Shaping a minibinder against a Hyphomonas DUF2147 protein

The surface this binder covers is made of beta strands and their neighboring loops, with exposed hydrophobic side chains set among lysines and glutamates. It belongs to a DUF2147 domain-containing protein from Hyphomonas, and the sequence used may be a single domain of it.

Target: MKPVIFAFVSLALAAGYAAADPLDVYGTFATEEENSHIQIADCGDGTPCGTIVWIDPASVSDGKTPETATDADGKKILGLTMLEGFKKTAKGWTDGTIYNPKEGKTYSSKMKLLDSGILEVKGCIGFLCKTQNWKPVV

Starting binder, 86 residues: SLAEAIKQLIKLVKENPDMKEEDKEIFVEFLNEIEEAAEEGDDEQFDFNEDFNEEDFLEKLSENSDDYIKIFKEFFYNPDFFFIFQ

Here is the predicted structure of the unmutated complex.
């Protein structure tokens, strides 16, 4: 009798069934470019907001620092809320907005926590969406 | 399919009485590019928005057609929707 079935099934079940809640998006995440960290926290109304809490100093130019960097409208980027307005669904957060500081433009947004602990963030305009994957910051 | 959804959007844009004809022509030409890309299988970087609201989309086009069309083009041709810096 071989215990192989027992061993591999036990490992798979333990690993595969500790699934993340897709609504549990709270925490700090590195953007896909890894040049900033976004803290996802409650806005005060039971919905998530994302705030820029760190900027890689190497990504800042024109004699600016992370503390003095400004967006397209001249607003300070560090501490800026750029994810907000989400509605809860069974599968994640939808119908929110994401602000792009470089362009000064806002897109509709969705987000959910993947089973891997990666935050899936979508930016959408009308009928089209694109996706970024933001890794958790430990 | 994305191609079929685009065909319906082209019809809705053409029939929109609240858009300037110049803006309709610009946006329809753009939508034709997306439809062609979808038919050729070159649309893998885009997902159709499952929460797409047709009425809201048409309202925004009618209210600010020049700006909305520009944002659509920038979104389509720019590979990323979120950057802090270059």

Every structure here, and every gain, loss or tie, is a computational estimate rather than a measurement.

At the start, the binder's helices surround target Phe127, a short strand pairs with target Cys129, and the tail, residues 80 to 86, stretches across the adjoining surface. Each design mutates the baseline, the best binder so far, and is compared with it.

The first design changes leucine 2 to tyrosine, leucine 31 to glutamine, tyrosine 68 to valine and phenylalanine 75 to tyrosine. It ranks worse. In the baseline, binder Leu31 lies against target Phe127, and binder Phe75 nestles among target Tyr107, Ile125 and Leu128. Polar groups may suit these greasy sites poorly, but the new complex is too uncertain to interpret.

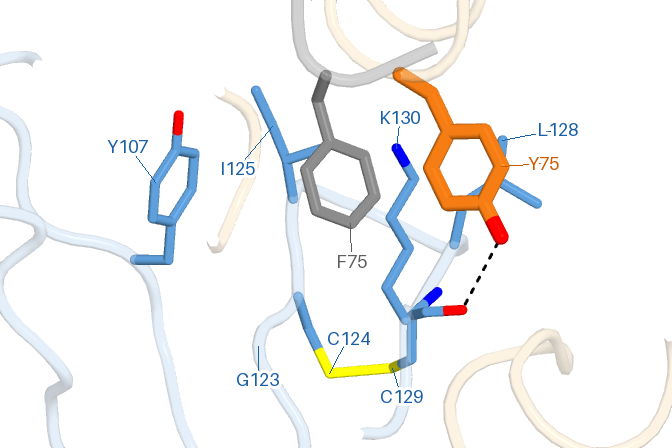
Phenylalanine 75 to tyrosine near target Tyr107, Ile125 and Leu128, with the old side chain gray, the new one orange and target residues blue. These views use one predicted model apiece and draw its polar contacts as dashes; some don't hold up in repeat predictions, and the text doesn't count them.

With glutamate 50 to tryptophan, tyrosine 68 to phenylalanine and glutamate 74 to isoleucine, predicted affinity falls sharply. Isoleucine cannot keep the salt bridge from binder Glu74 to target Lys105, though without a reliable model of the complex that is only a candidate cause.

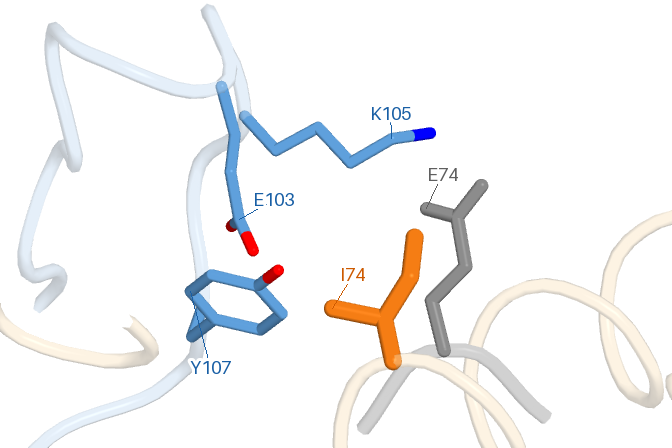
Glutamate 74 to isoleucine beside target Glu103, Lys105 and Tyr107.

Next come aspartate 47 to threonine, isoleucine 71 to lysine and phenylalanine 81 to isoleucine. Predicted affinity rises, making this the baseline. Binder Thr47 gives up a salt bridge to target Lys122 but keeps the strand pairing. Binder Lys71 still touches target Ile125, adding contact with Tyr107 and a hydrogen bond to the Thr106 backbone. Binder Ile81 trades the ring's contacts with target Ile98 and Tyr107 for one with Val121. Any of the three could be responsible.

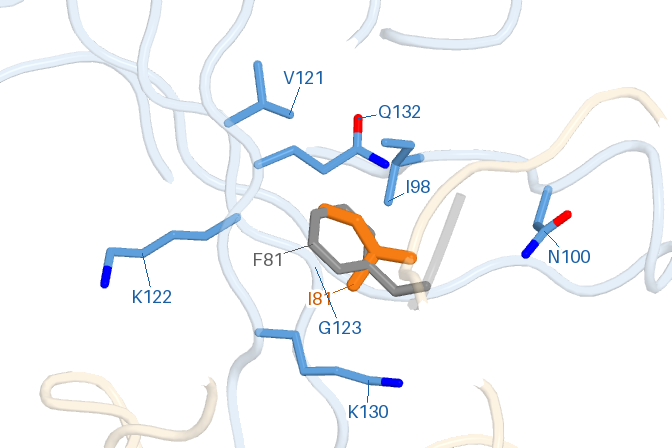
Phenylalanine 81 to isoleucine among target Ile98, Val121, Lys122 and Gln132.

Combining tyrosine 68 to arginine, phenylalanine 75 to tyrosine and phenylalanine 83 to leucine gives a design that ranks far worse. No dependable binding mode emerges. Tyrosine at binder position 75 has now appeared in two losses, hinting that its hydroxyl fits badly near target Tyr107 and Ile125, although other mutations accompany it both times.

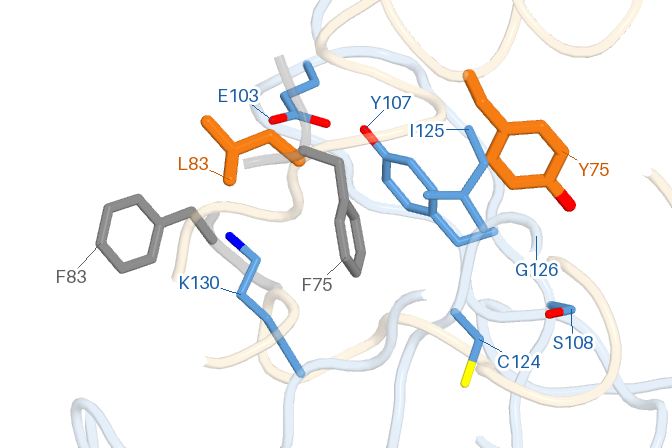
Phenylalanine 75 to tyrosine and phenylalanine 83 to leucine, overlaid on the baseline's pose, with target Glu103, Tyr107, Ile125 and Lys130.

The next design takes phenylalanine 46 to methionine, phenylalanine 72 to leucine, aspartate 80 to serine and isoleucine 84 to leucine. It ranks better, and all four carry forward. Binder Ser80 keeps a hydrogen bond to target Gln132 while removing a negative charge near target Glu32 and Glu33, which plausibly eases repulsion. Binder Leu84 gains contact with target Pro101 and a backbone bond to Glu33, while binder Met46 and Leu72 stay on target Leu128 and Phe127, respectively. New backbone bonds also join binder Gln45 to target Thr131 and binder Phe76 to target Lys130.

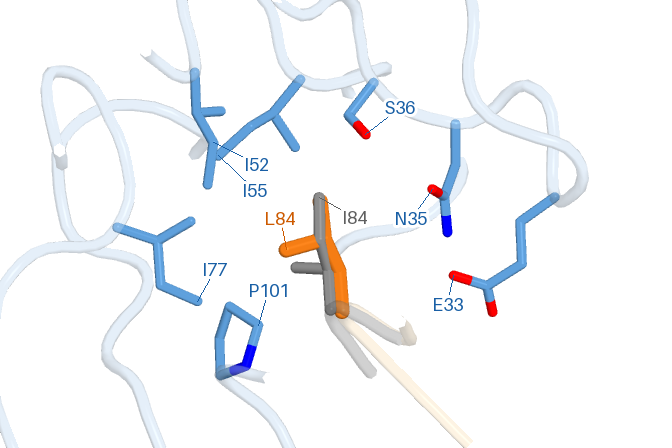
Isoleucine 84 to leucine near target Glu33, Ser36 and Pro101.

After isoleucine 6 to lysine and leucine 72 to phenylalanine, predicted affinity falls. The restored ring at 72 adds contact with target Leu128, but binder Lys6 loses the isoleucine's hold on target Phe127. A charged residue is probably a poor lining for that hydrophobic pocket.

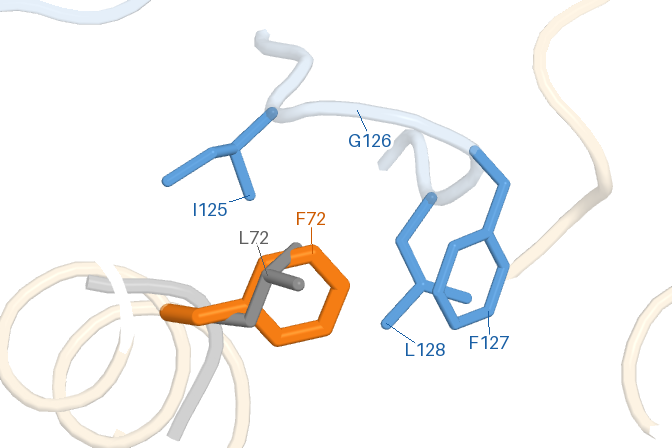
Leucine 72 to phenylalanine beside target Ile125, Phe127 and Leu128.

Phenylalanine 27 to valine, methionine 46 to alanine and phenylalanine 82 to leucine together bring a steep fall in predicted affinity. All three shrink hydrophobic side chains. Binder Ala46 no longer reaches target Leu128, and binder Leu82 keeps target Ile98 but loses Thr31, Met82 and Pro101. Lost packing is the likely cost.

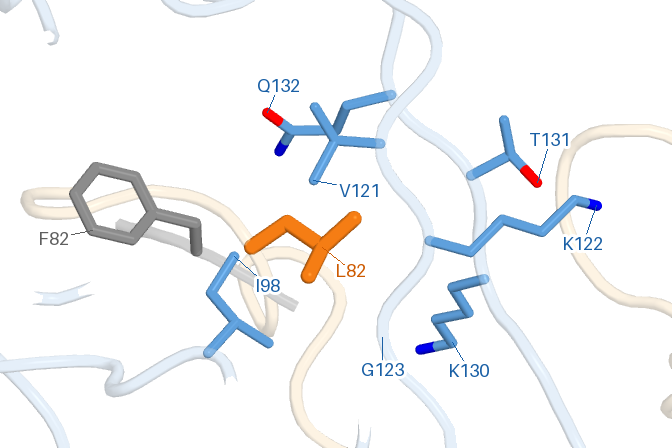
Phenylalanine 82 to leucine near target Ile98, Thr131 and Gln132.

A design with phenylalanine 76 to leucine, asparagine 78 to tyrosine and glutamine 86 to leucine ranks worse. Binder Tyr78 finds target Tyr107 and Ile125 but drops a hydrogen bond to Glu103. Binder Leu76 slips off target Leu128 and Lys130, and binder Leu86 loses a backbone bond to target Lys102. The new aromatic contacts apparently fail to compensate.

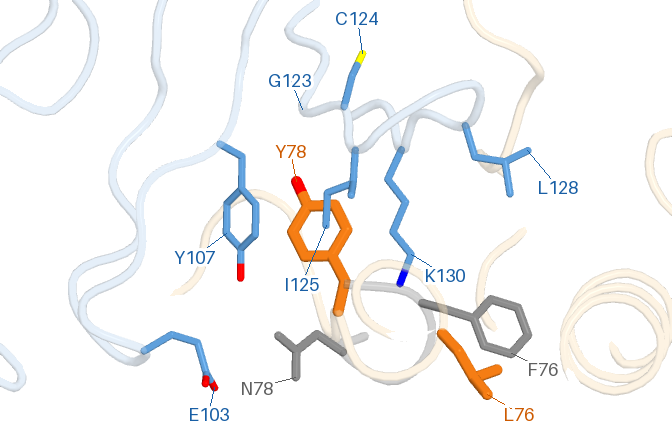
Asparagine 78 to tyrosine and phenylalanine 76 to leucine, with target Glu103, Tyr107, Leu128 and Lys130.

Mutating glutamine 45 to tyrosine, threonine 47 to tyrosine, asparagine 49 to leucine and leucine 84 to valine makes predicted affinity fall a long way. The complex cannot be modelled with confidence. One suspect is the loss of binder Asn49, which hydrogen bonds to target Lys110 and the Gly126 backbone; a leucine side chain can do neither.

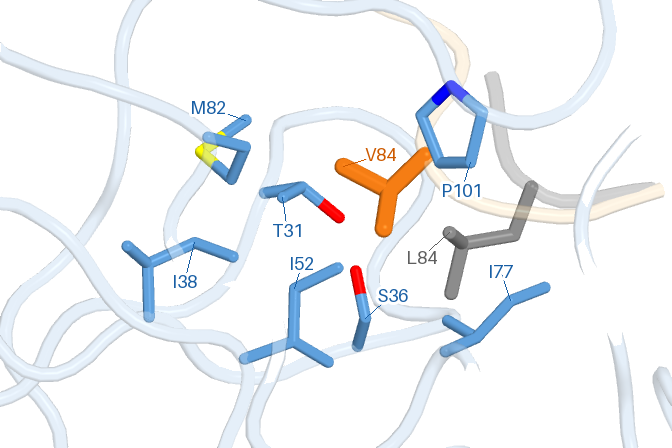
Leucine 84 to valine among target Ser36, Ile52, Ile77 and Pro101.

Another design carries threonine 47 to glutamate, aspartate 51 to asparagine, tyrosine 68 to leucine and phenylalanine 76 to leucine. It ranks much worse. Binder Glu47 gains a salt bridge to target Lys122, while binder Asn51 loses one to target Lys110. That loss may matter, but binder Glu50 picks up the same lysine and binder Leu76 keeps its contacts, so the size of the drop is largely unexplained.

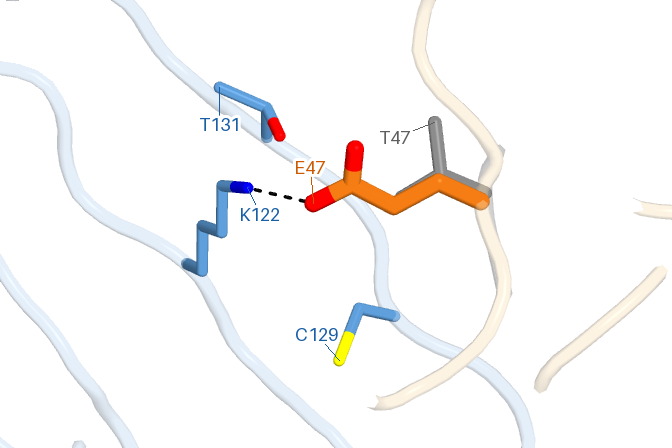
Threonine 47 to glutamate beside target Lys122, Cys129 and Thr131.

With methionine 46 to phenylalanine, threonine 47 to aspartate and phenylalanine 76 to tyrosine, predicted affinity is about unchanged, and the baseline stays. Binder Asp47 recovers its salt bridge to target Lys122. Binder Phe46 adds contact with target Lys130, while binder Tyr76 loses its backbone bond to that lysine. These effects may be small, or may cancel.

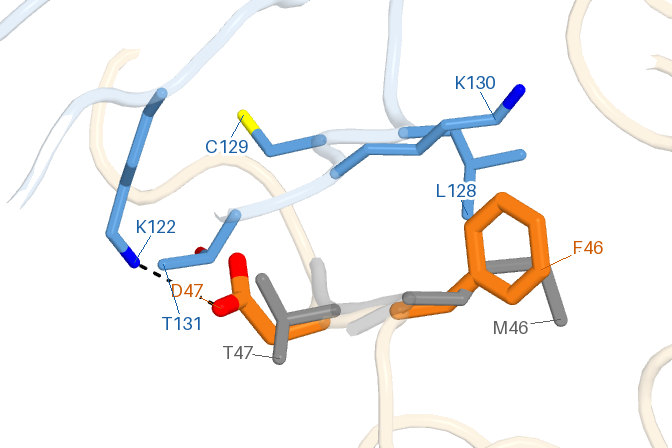
Threonine 47 to aspartate and methionine 46 to phenylalanine, with target Lys122, Leu128 and Lys130.

Glutamine 45 to glycine, threonine 47 to alanine and asparagine 78 to glycine also leave the ranking roughly level and are not kept. The binder retains its backbone bonds from these positions to target Thr131, Cys129 and Lys130, respectively. That suggests the main chain does most of the work here.

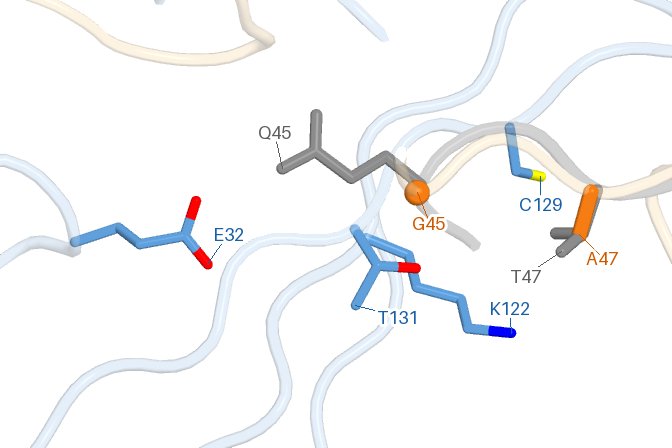
Threonine 47 to alanine and glutamine 45 to glycine, with target Lys122, Cys129 and Thr131.

Changing leucine 72 to phenylalanine, isoleucine 81 to lysine and phenylalanine 83 to threonine yields a design that ranks worse. Binder Lys81 abandons the isoleucine's snug fit against target Val121, Lys122 and Gly123, perhaps because its charge is unwelcome between target lysines. Binder Thr83 gains a hydrogen bond to target Glu33 but loses backbone pairing with Lys102. Binder Phe72 touches the same residues as the leucine did.

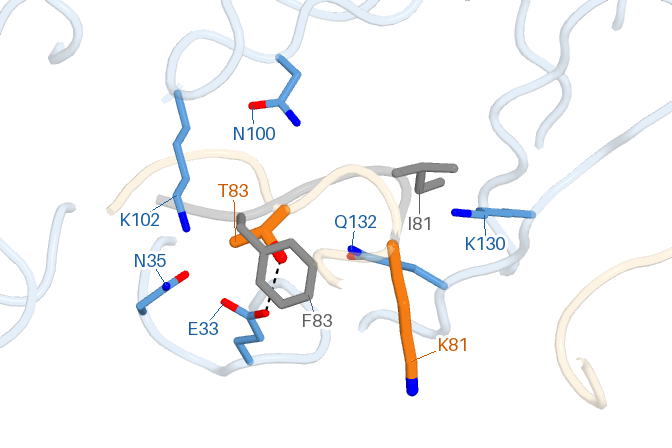
Isoleucine 81 to lysine and phenylalanine 83 to threonine, with the old binder overlaid on the new pose, near target Glu33, Lys102 and Lys130.

When phenylalanine 75 to methionine is paired with phenylalanine 82 to histidine, predicted affinity falls. Binder Met75 preserves most of the ring's contacts, but binder His82 loses target Thr31, Met82, Ile98 and Pro101. Together with the earlier leucine, this suggests that the site prefers a large nonpolar ring.

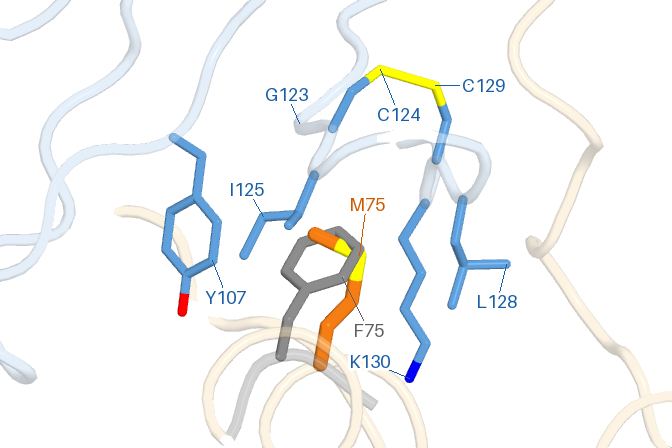
Phenylalanine 75 to methionine among target Tyr107, Ile125, Leu128 and Lys130.

The combination of leucine 2 to serine, phenylalanine 57 to histidine and leucine 72 to valine ranks far worse. Binder Ser2 lets go of target Leu128. Binder His57 and Val72 still touch target Phe127, but binder Ile6 no longer does. A smaller, more polar lining probably encloses that ring less well.

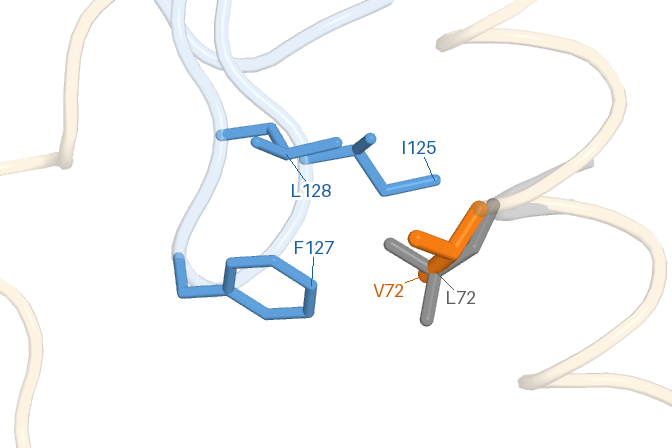
Leucine 72 to valine beside target Ile125, Phe127 and Leu128.

Following proline 79 to glycine and phenylalanine 83 to serine, predicted affinity rises, and this becomes the baseline. Binder Gly79 forms a backbone bond to target Lys130 as binder Asn78 loses its own. Binder Ser83 leaves target Glu33, keeps its backbone bonds and adds a side-chain hydrogen bond to target Asn100. Binder Ser80 also gains backbone bonds to target Asn100 and Glu103. Glycine's flexibility may let the tail settle, though neither mutation is tested alone.

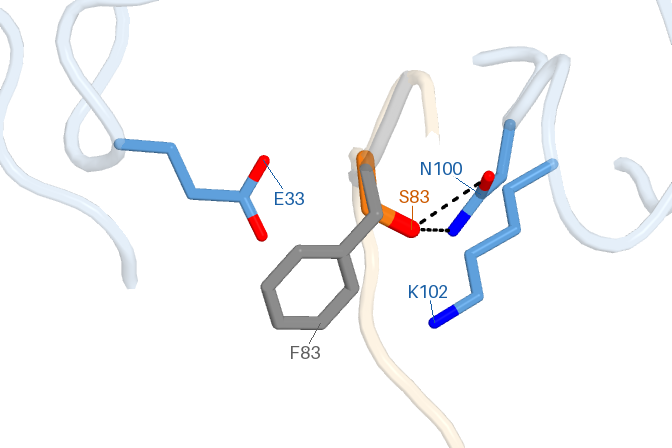
Phenylalanine 83 to serine near target Glu33, Asn100 and Lys102.

Isoleucine 34 to valine with asparagine 78 to serine ranks about the same, so neither is kept. Binder Val34 only grazes target Phe127, and binder Phe57 loses contact with it, suggesting that the pocket tolerates some trimming. Binder position 78 makes little contact either way.

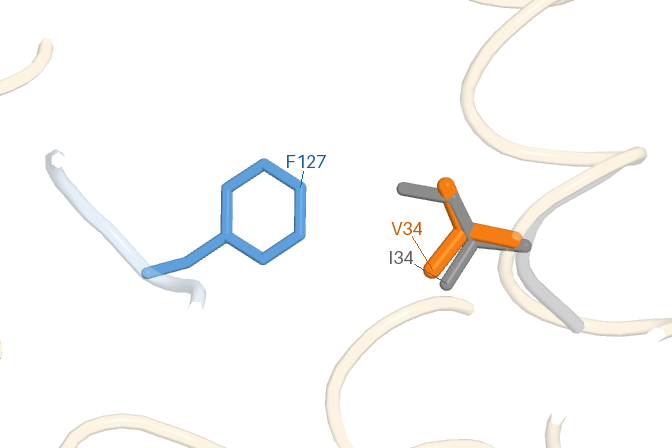
Isoleucine 34 to valine beside target Phe127.

The best design overall is the one that introduced Gly79 and Ser83, on top of binder Met46, Thr47, Lys71, Leu72, Ser80, Ile81 and Leu84. It ranks far better than the start, and its interface is predicted with confidence.

Final binder: SLAEAIKQLIKLVKENPDMKEEDKEIFVEFLNEIEEAAEEGDDEQMTFNEDFNEEDFLEKLSENSDDYIKKLKEFFYNGSIFSLFQ

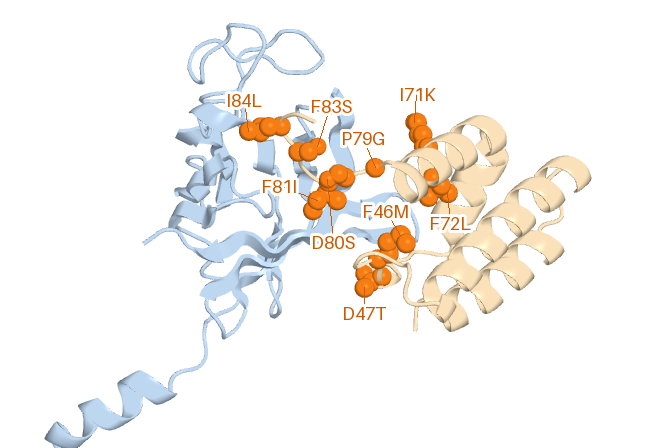
The final complex, with the target pale blue, the binder pale orange and side chains that differ from the start as orange spheres.

Since mutations always come in groups, the lessons for single positions are inferences. The predictions favor a hydrophobic pocket around target Phe127, built from binder Ile6, Leu9, Leu31, Phe48, Phe52, Phe57 and Leu72, with binder Leu2 and a bulky residue at 46 covering target Leu128. They favor phenylalanine at binder positions 75, 76 and 82, isoleucine at 81, and binder Leu84 and Phe85 against target Ile55.

Among polar contacts, they favor keeping binder Asn49 and Asp51 at target Lys110, binder Glu74 at target Lys105, and the backbone pairing at binder positions 45 and 47, where a salt bridge to target Lys122 seems optional. In the tail, they favor glycine at 79 and small, uncharged hydrogen-bonding residues at 80 and 83, specifically serine. They weigh against charge at binder positions 6 and 81, tyrosine at 75, a smaller or more polar residue at 82, and stripping several hydrophobic contacts at once.